The target is a NIPSNAP domain-containing protein from Actinomycetes.

Target sequence: MLAELRTYTLTADGREPMLRQFEEVSRPIFADIGIVVHGPWLRSLKKGEVFVYVAEFDSPDDRDAKWAAFREHPDWVQAQAREAASGSPGPIAAMETVELSR

Starting nanobody, numbered sequentially: EVQLVESGGRLVRTGGSLRLSCAASGDINSRYVIGWFRQAPGKEREVVAEISLSSDRTWHADFVKGRFTISRDNAKNTVYLQMNSLKPEDTAVYYCAAIGTEGGYPQGVHWGQGTQVTVSS

The predicted pose of the binder on its target:
Amino acid sequence: MLAELRTYTLTADGREPMLRQFEEVSRPIFADIGIVVHGPWLRSLKKGEVFVYVAEFDSPDDRDAKWAAFREHPDWVQAQAREAASGSPGPIAAMETVELSR
Amino acid sequence: EVQLVESGGRLVRTGGSLRLSCAASGDINSRYVIGWFRQAPGKEREVVAEISLSSDRTWHADFVKGRFTISRDNAKNTVYLQMNSLKPEDTAVYYCAAIGTEGGYPQGVHWGQGTQVTVSS
């Protein structure tokens, strides 16, 4: 069993847009592909808010295959194209992923 | 960085066929998804088809299914859109775009300049 801790530093006012994107776009895709996700959680820091979730995978190969499926998912592709066309900077200022294993 | 150049757009008659090309260059890799999009005057840009550079899996929008086929030349970084049974409502500027992700996190979209397709009655 393999997990990824995904940590996103949000822009000012990024909380609501990030939650909306996660619940309306990302979570349905996770369910469709079969990515097991825990969270999300928010943490308030002096520097700003941090959005966190954990994704589980059976193996490194399973993770790579499922993230590839996520990247090519038509709902994801369309959402990214709409954001880019709008000129919106989006809710995420920075991100970090950390692999966790036993 | 990543550059995309579309070509092949022109005027064709209803029922005709046309093949668009998207030449990709620069720092492109197998983590990108390449999509064809279109935008008609006064309408929002919409995704037409896509292909994963890592798996070669494709997807086509319902409104073009059976008529349009996305493909690529693995020896060259060129993605094609074969358009058959063209209708006047297919008239639009067609764009290719490269959509990169880092470990599932979406990163920016790189657009080409577009190529005009006009389908006459």
């Amino acid at each position: 069993m393999l997990a990824e801790l995904r940590t996103y530093t949000l822009t000012a006012d990024g909380r609501e847009p990030m939650l909306r994107q996660f619940e309306e776009v990302s979570r349905p895709i996770f369910a469709d592909i079969g990515i097991v996700v825990h969270g999300p959680w928010l943490r308030s820091l002096k520097k700003g808010e941090v959005f966190v979730y954990v994704a589980e995978f059976d193996s490194p190969d399973d993770r790579d295959a499922k993230w590839a499926a996520f990247r090519e998912h038509p709902d994801w592709v369309q959402a990214q194209a709409r954001e880019a066309a709008s000129g919106s900077p989006g809710p995420i200022a920075a991100m970090e992923t950390v692999e966790l294993s036993r | 960085e990543v550059q995309l150049v579309e070509s092949g757009g022109r005027l064709v008659r209803t029922g005709g066929s046309l093949r668009l090309s998207c030449a990709a260059s620069g720092d492109i890799n197998s983590r990108y998804v390449i999509g064809w999009f279109r935008q008609a005057p006064g309408k929002e840009r919409e995704v037409v088809a896509e292909i994963s550079l890592s798996s070669d899996r494709t997807w086509h929008a319902d409104f073009v299914k059976g008529r349009f086929t996305i493909s690529r030349d693995n020896a060259k970084n060129t993605v094609y859109l074969q358009m058959n049974s063209l209708k006047p409502e297919d008239t639009a500027v067609y764009y290719c775009a490269a959509i990169g992700t880092e470990g599932g996190y979406p990163q920016g979209v790189h657009w080409g300049q577009g190529t005009q397709v006009t389908v006459s009655s």

All structures and binding changes here are computed predictions, not laboratory observations.

Q: Binder Ser52 in CDR2 hydrogen-bonds to target Glu72, and Ile99 in CDR3 rests on target Val77. Is S52R/I99L an upgrade over the starting design?

A: No, it is a predicted downgrade, so the start remains the baseline, the best design so far. No reliable binding pose emerges to explain why, and neither swap can be blamed alone.

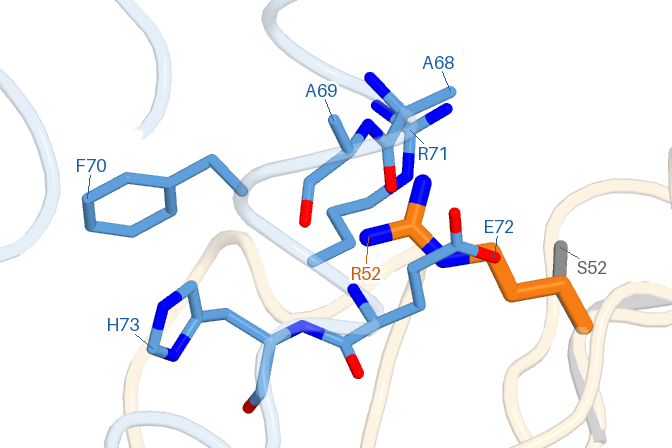
S52R is overlaid on the earlier pose near target Arg71 and Glu72, with the old side chain gray, the new orange and target residues blue. Each close-up shows one of several predicted models, with close polar atoms joined by dashes; the description keeps to bonds found in a majority of the models.

Q: Before I order S52T, at that same contact with target Glu72, does it hurt binding?

A: No, it is predicted to help, and becomes the baseline. Thr52 makes no steady contact, but the binder shifts, gaining contacts with target Ala81 and Ala85 and losing others with Pro74 and Gln78. The benefit may lie in this repositioning.

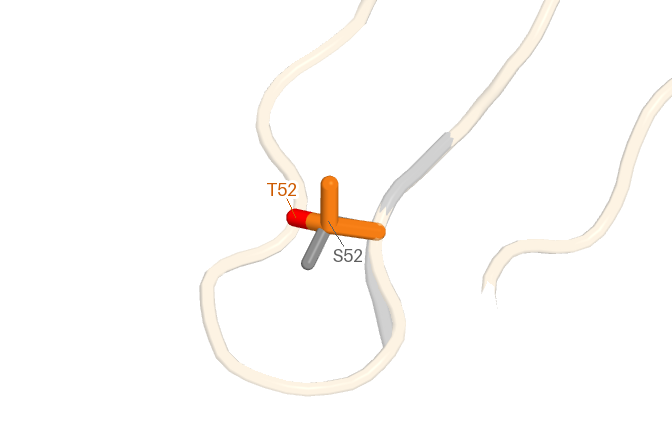
S52T is shown with no target residue close enough to draw.

Q: Binder Ser30 in CDR1 has no steady partner, while Tyr105 in CDR3 touches target Ile92, Ala94 and Met95. How does S30D/Y105V affect complex formation?

A: It is predicted to be favored, and both swaps carry forward. Asp30 also lacks a partner, Val105 nestles against target Tyr8, Met18 and Ile92, and binder Thr101 gains target Phe70 and Trp76. Valine may seat the loop better, though this step cannot separate the swaps.

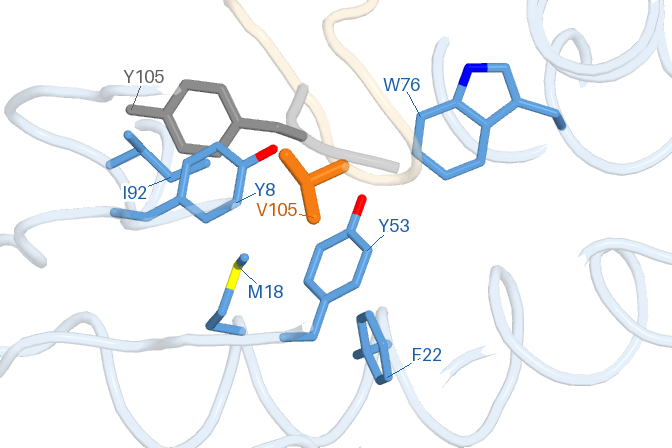
Y105V is shown among target Tyr8, Met18, Phe22 and Ile92.

Q: Binder Val105 now touches target Tyr8, Met18 and Ile92. Is V105F an upgrade?

A: No, it is a predicted downgrade. Phenylalanine adds target Gln21 and Tyr53, but binder Glu102 loses its salt bridge to target Arg6. The ring probably displaces neighboring parts of CDR3.

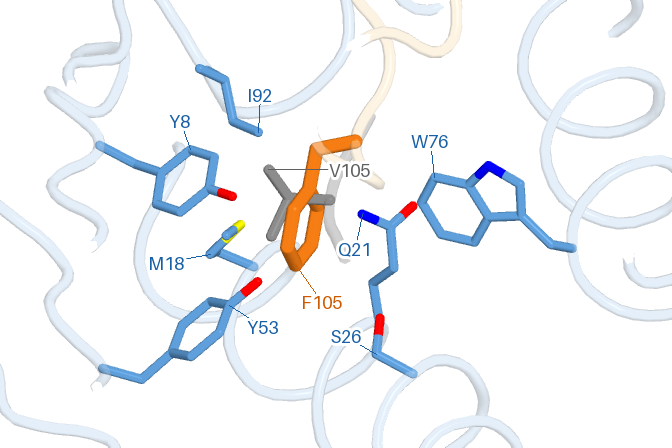
V105F is shown among target Tyr8, Met18, Gln21, Tyr53 and Ile92.

Q: Binder Arg31 in CDR1 lies against target Arg71. Does R31Y hurt binding?

A: Yes, predicted binding suffers. Tyrosine still touches Arg71, and removing a like-charge pairing brings no net gain. The cost may be indirect, since binder Glu50 loses its hydrogen bond to target Gln78 and binder Thr101 leaves target Phe70.

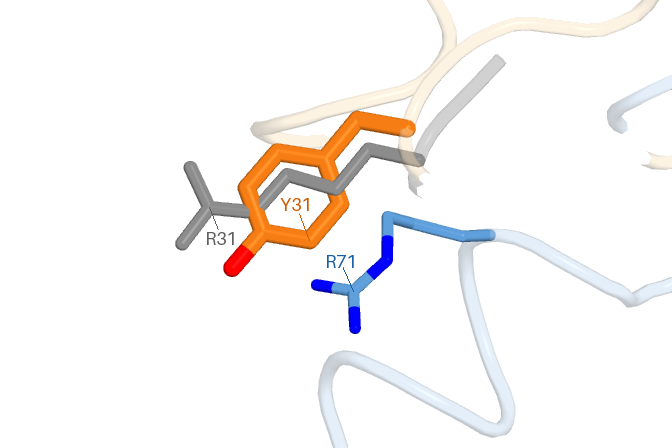
R31Y is shown beside target Arg71.

Q: Binder Arg57 in CDR2 hydrogen-bonds to the backbone of target Glu72. Predict the effect of R57I on complex formation.

A: It is predicted to be disfavored. Isoleucine touches Glu72, but its side chain cannot donate a hydrogen bond, which likely explains the loss.

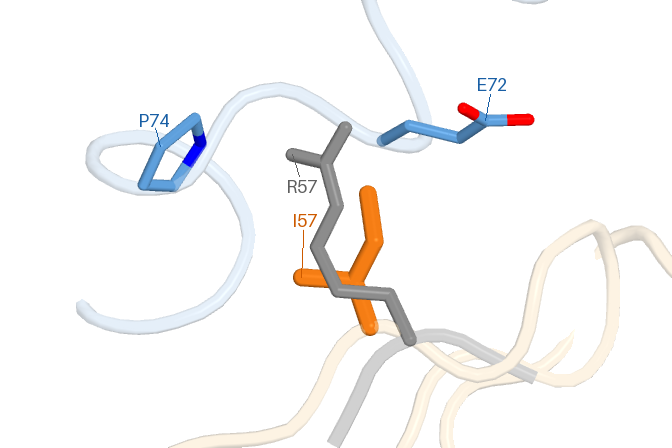
R57I is shown with target Glu72 and Pro74.

Q: Binder Trp59 in CDR2 leans on target Gln78. Is W59M an upgrade?

A: No, it is a predicted sideways move, and the baseline stands. Methionine only grazes Gln78, and binder Glu50 loses its hydrogen bond there, suggesting that neither contact is essential.

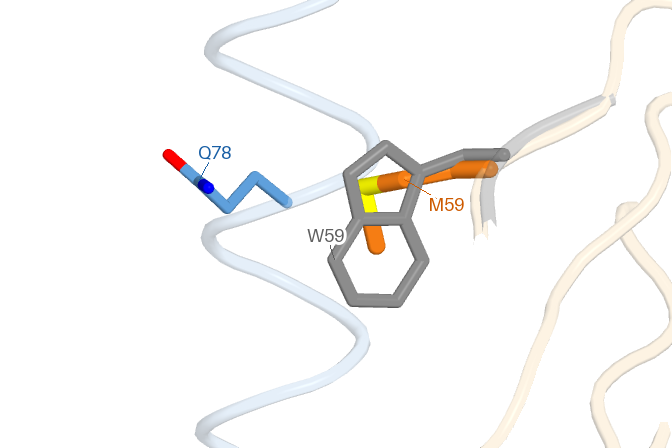
W59M is shown beside target Gln78.

Q: Binder Pro106 in CDR3 touches target Gln21, Trp76 and Pro91. Before P106H goes on the order sheet, does it hurt binding?

A: No, it is predicted to be essentially neutral, and proline stays. The pose shifts, placing histidine against target Ile92, Ala94 and Met95. Contacts gained and lost seem to cancel.

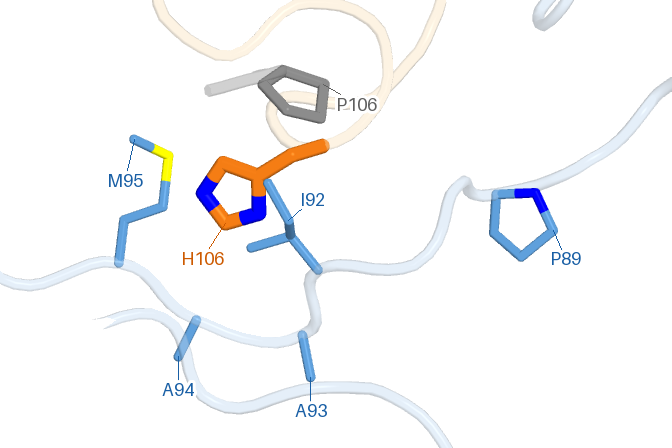
P106H is shown with target Ile92, Ala94 and Met95.

Q: Binder Glu102 in CDR3 has a salt bridge to target Arg6, a backbone hydrogen bond to Tyr8 and contact with Met95. What does E102Y do to complex formation?

A: The prediction is unfavorable. Tyrosine keeps only the Met95 contact, and a neutral ring probably cannot replace the charge pairing with Arg6.

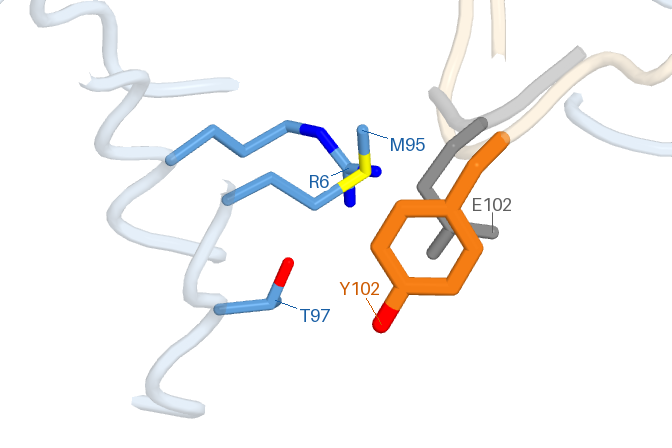
E102Y is shown with target Arg6, Met95 and Thr97.

Q: In the current baseline, binder Thr52 hydrogen-bonds to target Glu72. Is the reversal T52S an upgrade?

A: No, it is a computed downgrade. Serine touches Glu72 without that bond, and the binder's framework loses contacts with target Ala81, Ala84 and Ala85. Threonine's extra methyl group again appears to influence how the whole binder sits.

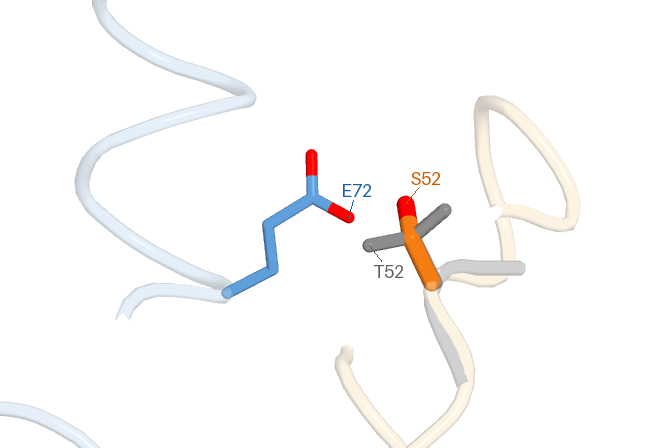
T52S is shown beside target Glu72.

Q: In CDR3, binder Thr101 touches target Phe70 and Arg71 and hydrogen-bonds to Trp76, while binder Gly108 has no steady partner. Does T101E/G108S hurt binding?

A: Yes, binding is expected to suffer. Glu101 merely brushes target Met95, Ser108 finds no partner, and the salt bridge to target Arg6 disappears. A charge may suit this aromatic patch poorly, but losing glycine's flexibility could also contribute.

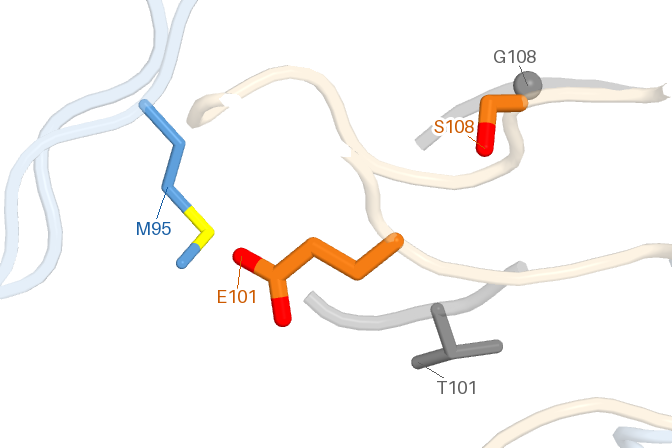
T101E/G108S is shown with target Met95.

Q: Binder Val105 still sits against target Tyr8, Met18 and Ile92. Predict the effect of V105I on complex formation.

A: It is predicted to be strongly disfavored. Isoleucine holds no steady contact, and CDR2 loses hydrogen bonds too. Since the larger phenylalanine costs less, size alone is no explanation. The site may be sensitive to side-chain shape.

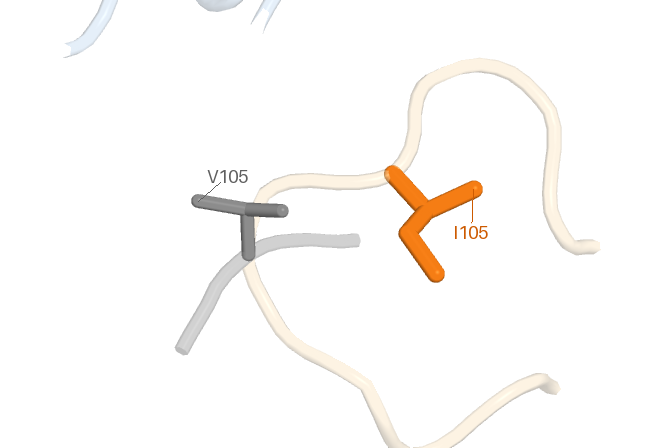
V105I is shown with no target residue within drawing range.

Q: Binder Thr101 touches target Phe70, Arg71 and Trp76, hydrogen-bonding to the last. Is T101V an upgrade?

A: Yes, it is a large predicted upgrade and the new baseline. Valine keeps Arg71 and Trp76, now with a backbone hydrogen bond to Trp76, and binder Val105 reaches target Phe22. Replacing a hydroxyl with a methyl preserves the branched shape and probably suits these largely nonpolar surroundings.

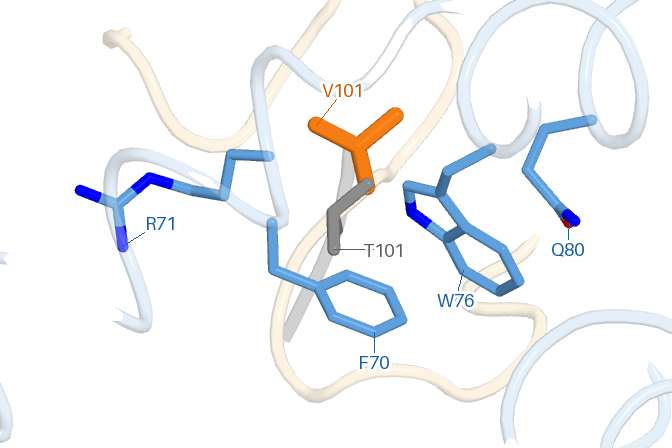
T101V is shown with target Phe70, Arg71, Trp76 and Gln80.

Q: Binder Ser54 in CDR2 hydrogen-bonds to target Glu72. Before I order S54G, does it hurt binding?

A: No, it is predicted to help, and joins the baseline. Glycine bonds to Glu72 through its backbone, with other contacts unchanged. Its flexibility may let the loop make this bond with less strain.

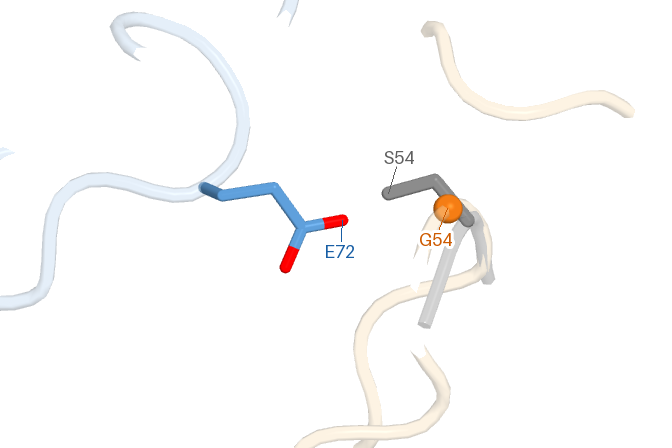
S54G is shown beside target Glu72.

Q: Binder Trp59 still rests on target Gln78. How does W59Y affect complex formation?

A: It is predicted to be about unchanged, so tryptophan stays. Tyrosine hydrogen-bonds to the backbone of target Glu72 and touches Pro74 and Val77. As the methionine step suggests, this position seems tolerant, and extra contacts need not add strength.

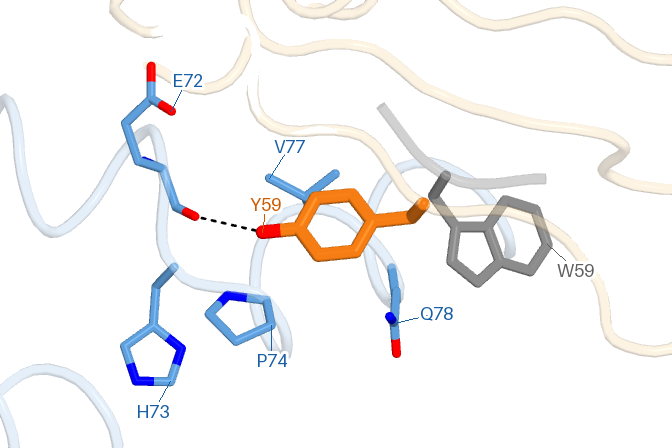
W59Y is shown with target Glu72, Pro74, Val77 and Gln78.

Q: Binder Gly104 in CDR3 makes a backbone hydrogen bond to target Ser26. Is G104P an upgrade?

A: No, it is a steep predicted downgrade. Proline keeps that bond and adds target Phe30, Tyr53, Trp67 and Phe70, but binder Glu102 loses its salt bridges to target Arg6 and Arg71. The rigid ring likely distorts the loop.

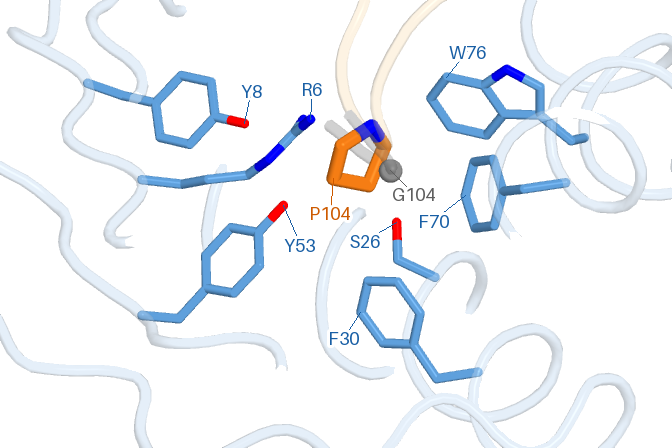
G104P is shown among target Ser26, Phe30, Tyr53 and Phe70.

Q: Binder Glu50 in CDR2 now only skims target Val77, Gln78 and Ala81, while binder Glu102 pairs with target Arg6 and Arg71. Does E50V/E102Q hurt binding?

A: Yes, predicted binding suffers badly. Val50 settles on target Val77, but Gln102 only grazes target Arg71 and Met95, and CDR3 loses backbone bonds to target Ser26 and Tyr53. Losing the charge at 102 is a plausible cause, consistent with E102Y, though this step does not isolate it.

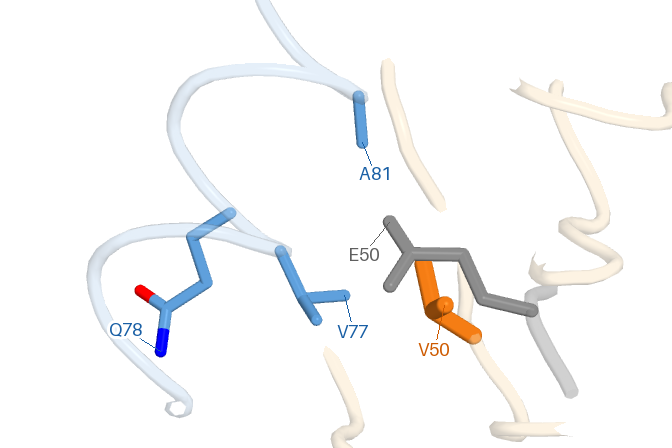
E50V is shown with target Val77, Gln78 and Ala81.

The best design carries S30D/S52T/S54G/T101V/Y105V. It is predicted to bind far better than the start, with a confidently modelled interface.

Final sequence: EVQLVESGGRLVRTGGSLRLSCAASGDINDRYVIGWFRQAPGKEREVVAEITLGSDRTWHADFVKGRFTISRDNAKNTVYLQMNSLKPEDTAVYYCAAIGVEGGVPQGVHWGQGTQVTVSS

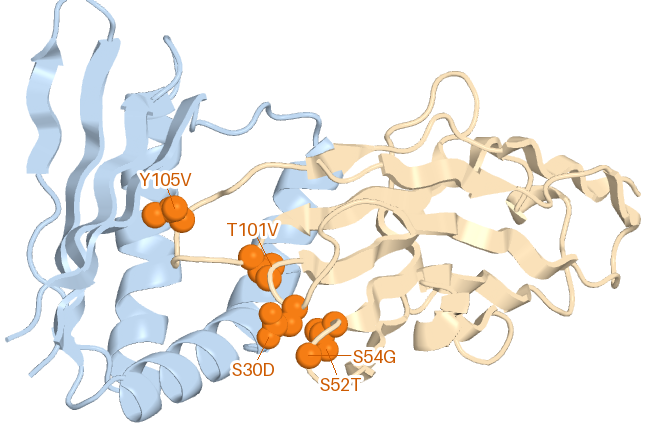
The final complex shows the target in pale blue and the binder in pale orange, with changed side chains as orange spheres.

The predictions favor a CDR3 with compact hydrophobic side chains: Val101 against target Arg71 and Trp76, and Val105 among target Tyr8, Met18, Phe22 and Ile92. Between them, they favor acidic Glu102, bridging target Arg6 and Arg71, and flexible Gly104. In CDR2, they favor Thr52, Gly54 and Arg57, which join Ser55 in hydrogen-bonding to target Glu72. Binder Asp30 and Arg31 meet target Arg71, though Asp30 is never tested alone, and the framework covers target Ala81, Ala84 and Ala85.

Binder positions 59 and 106 tolerate the swaps tried. The predictions argue against isoleucine or phenylalanine at 105, proline at 104, a neutral residue at 102, tyrosine at 31 and isoleucine at 57. New packing appears to be a poor trade when it costs the salt bridges of binder Glu102.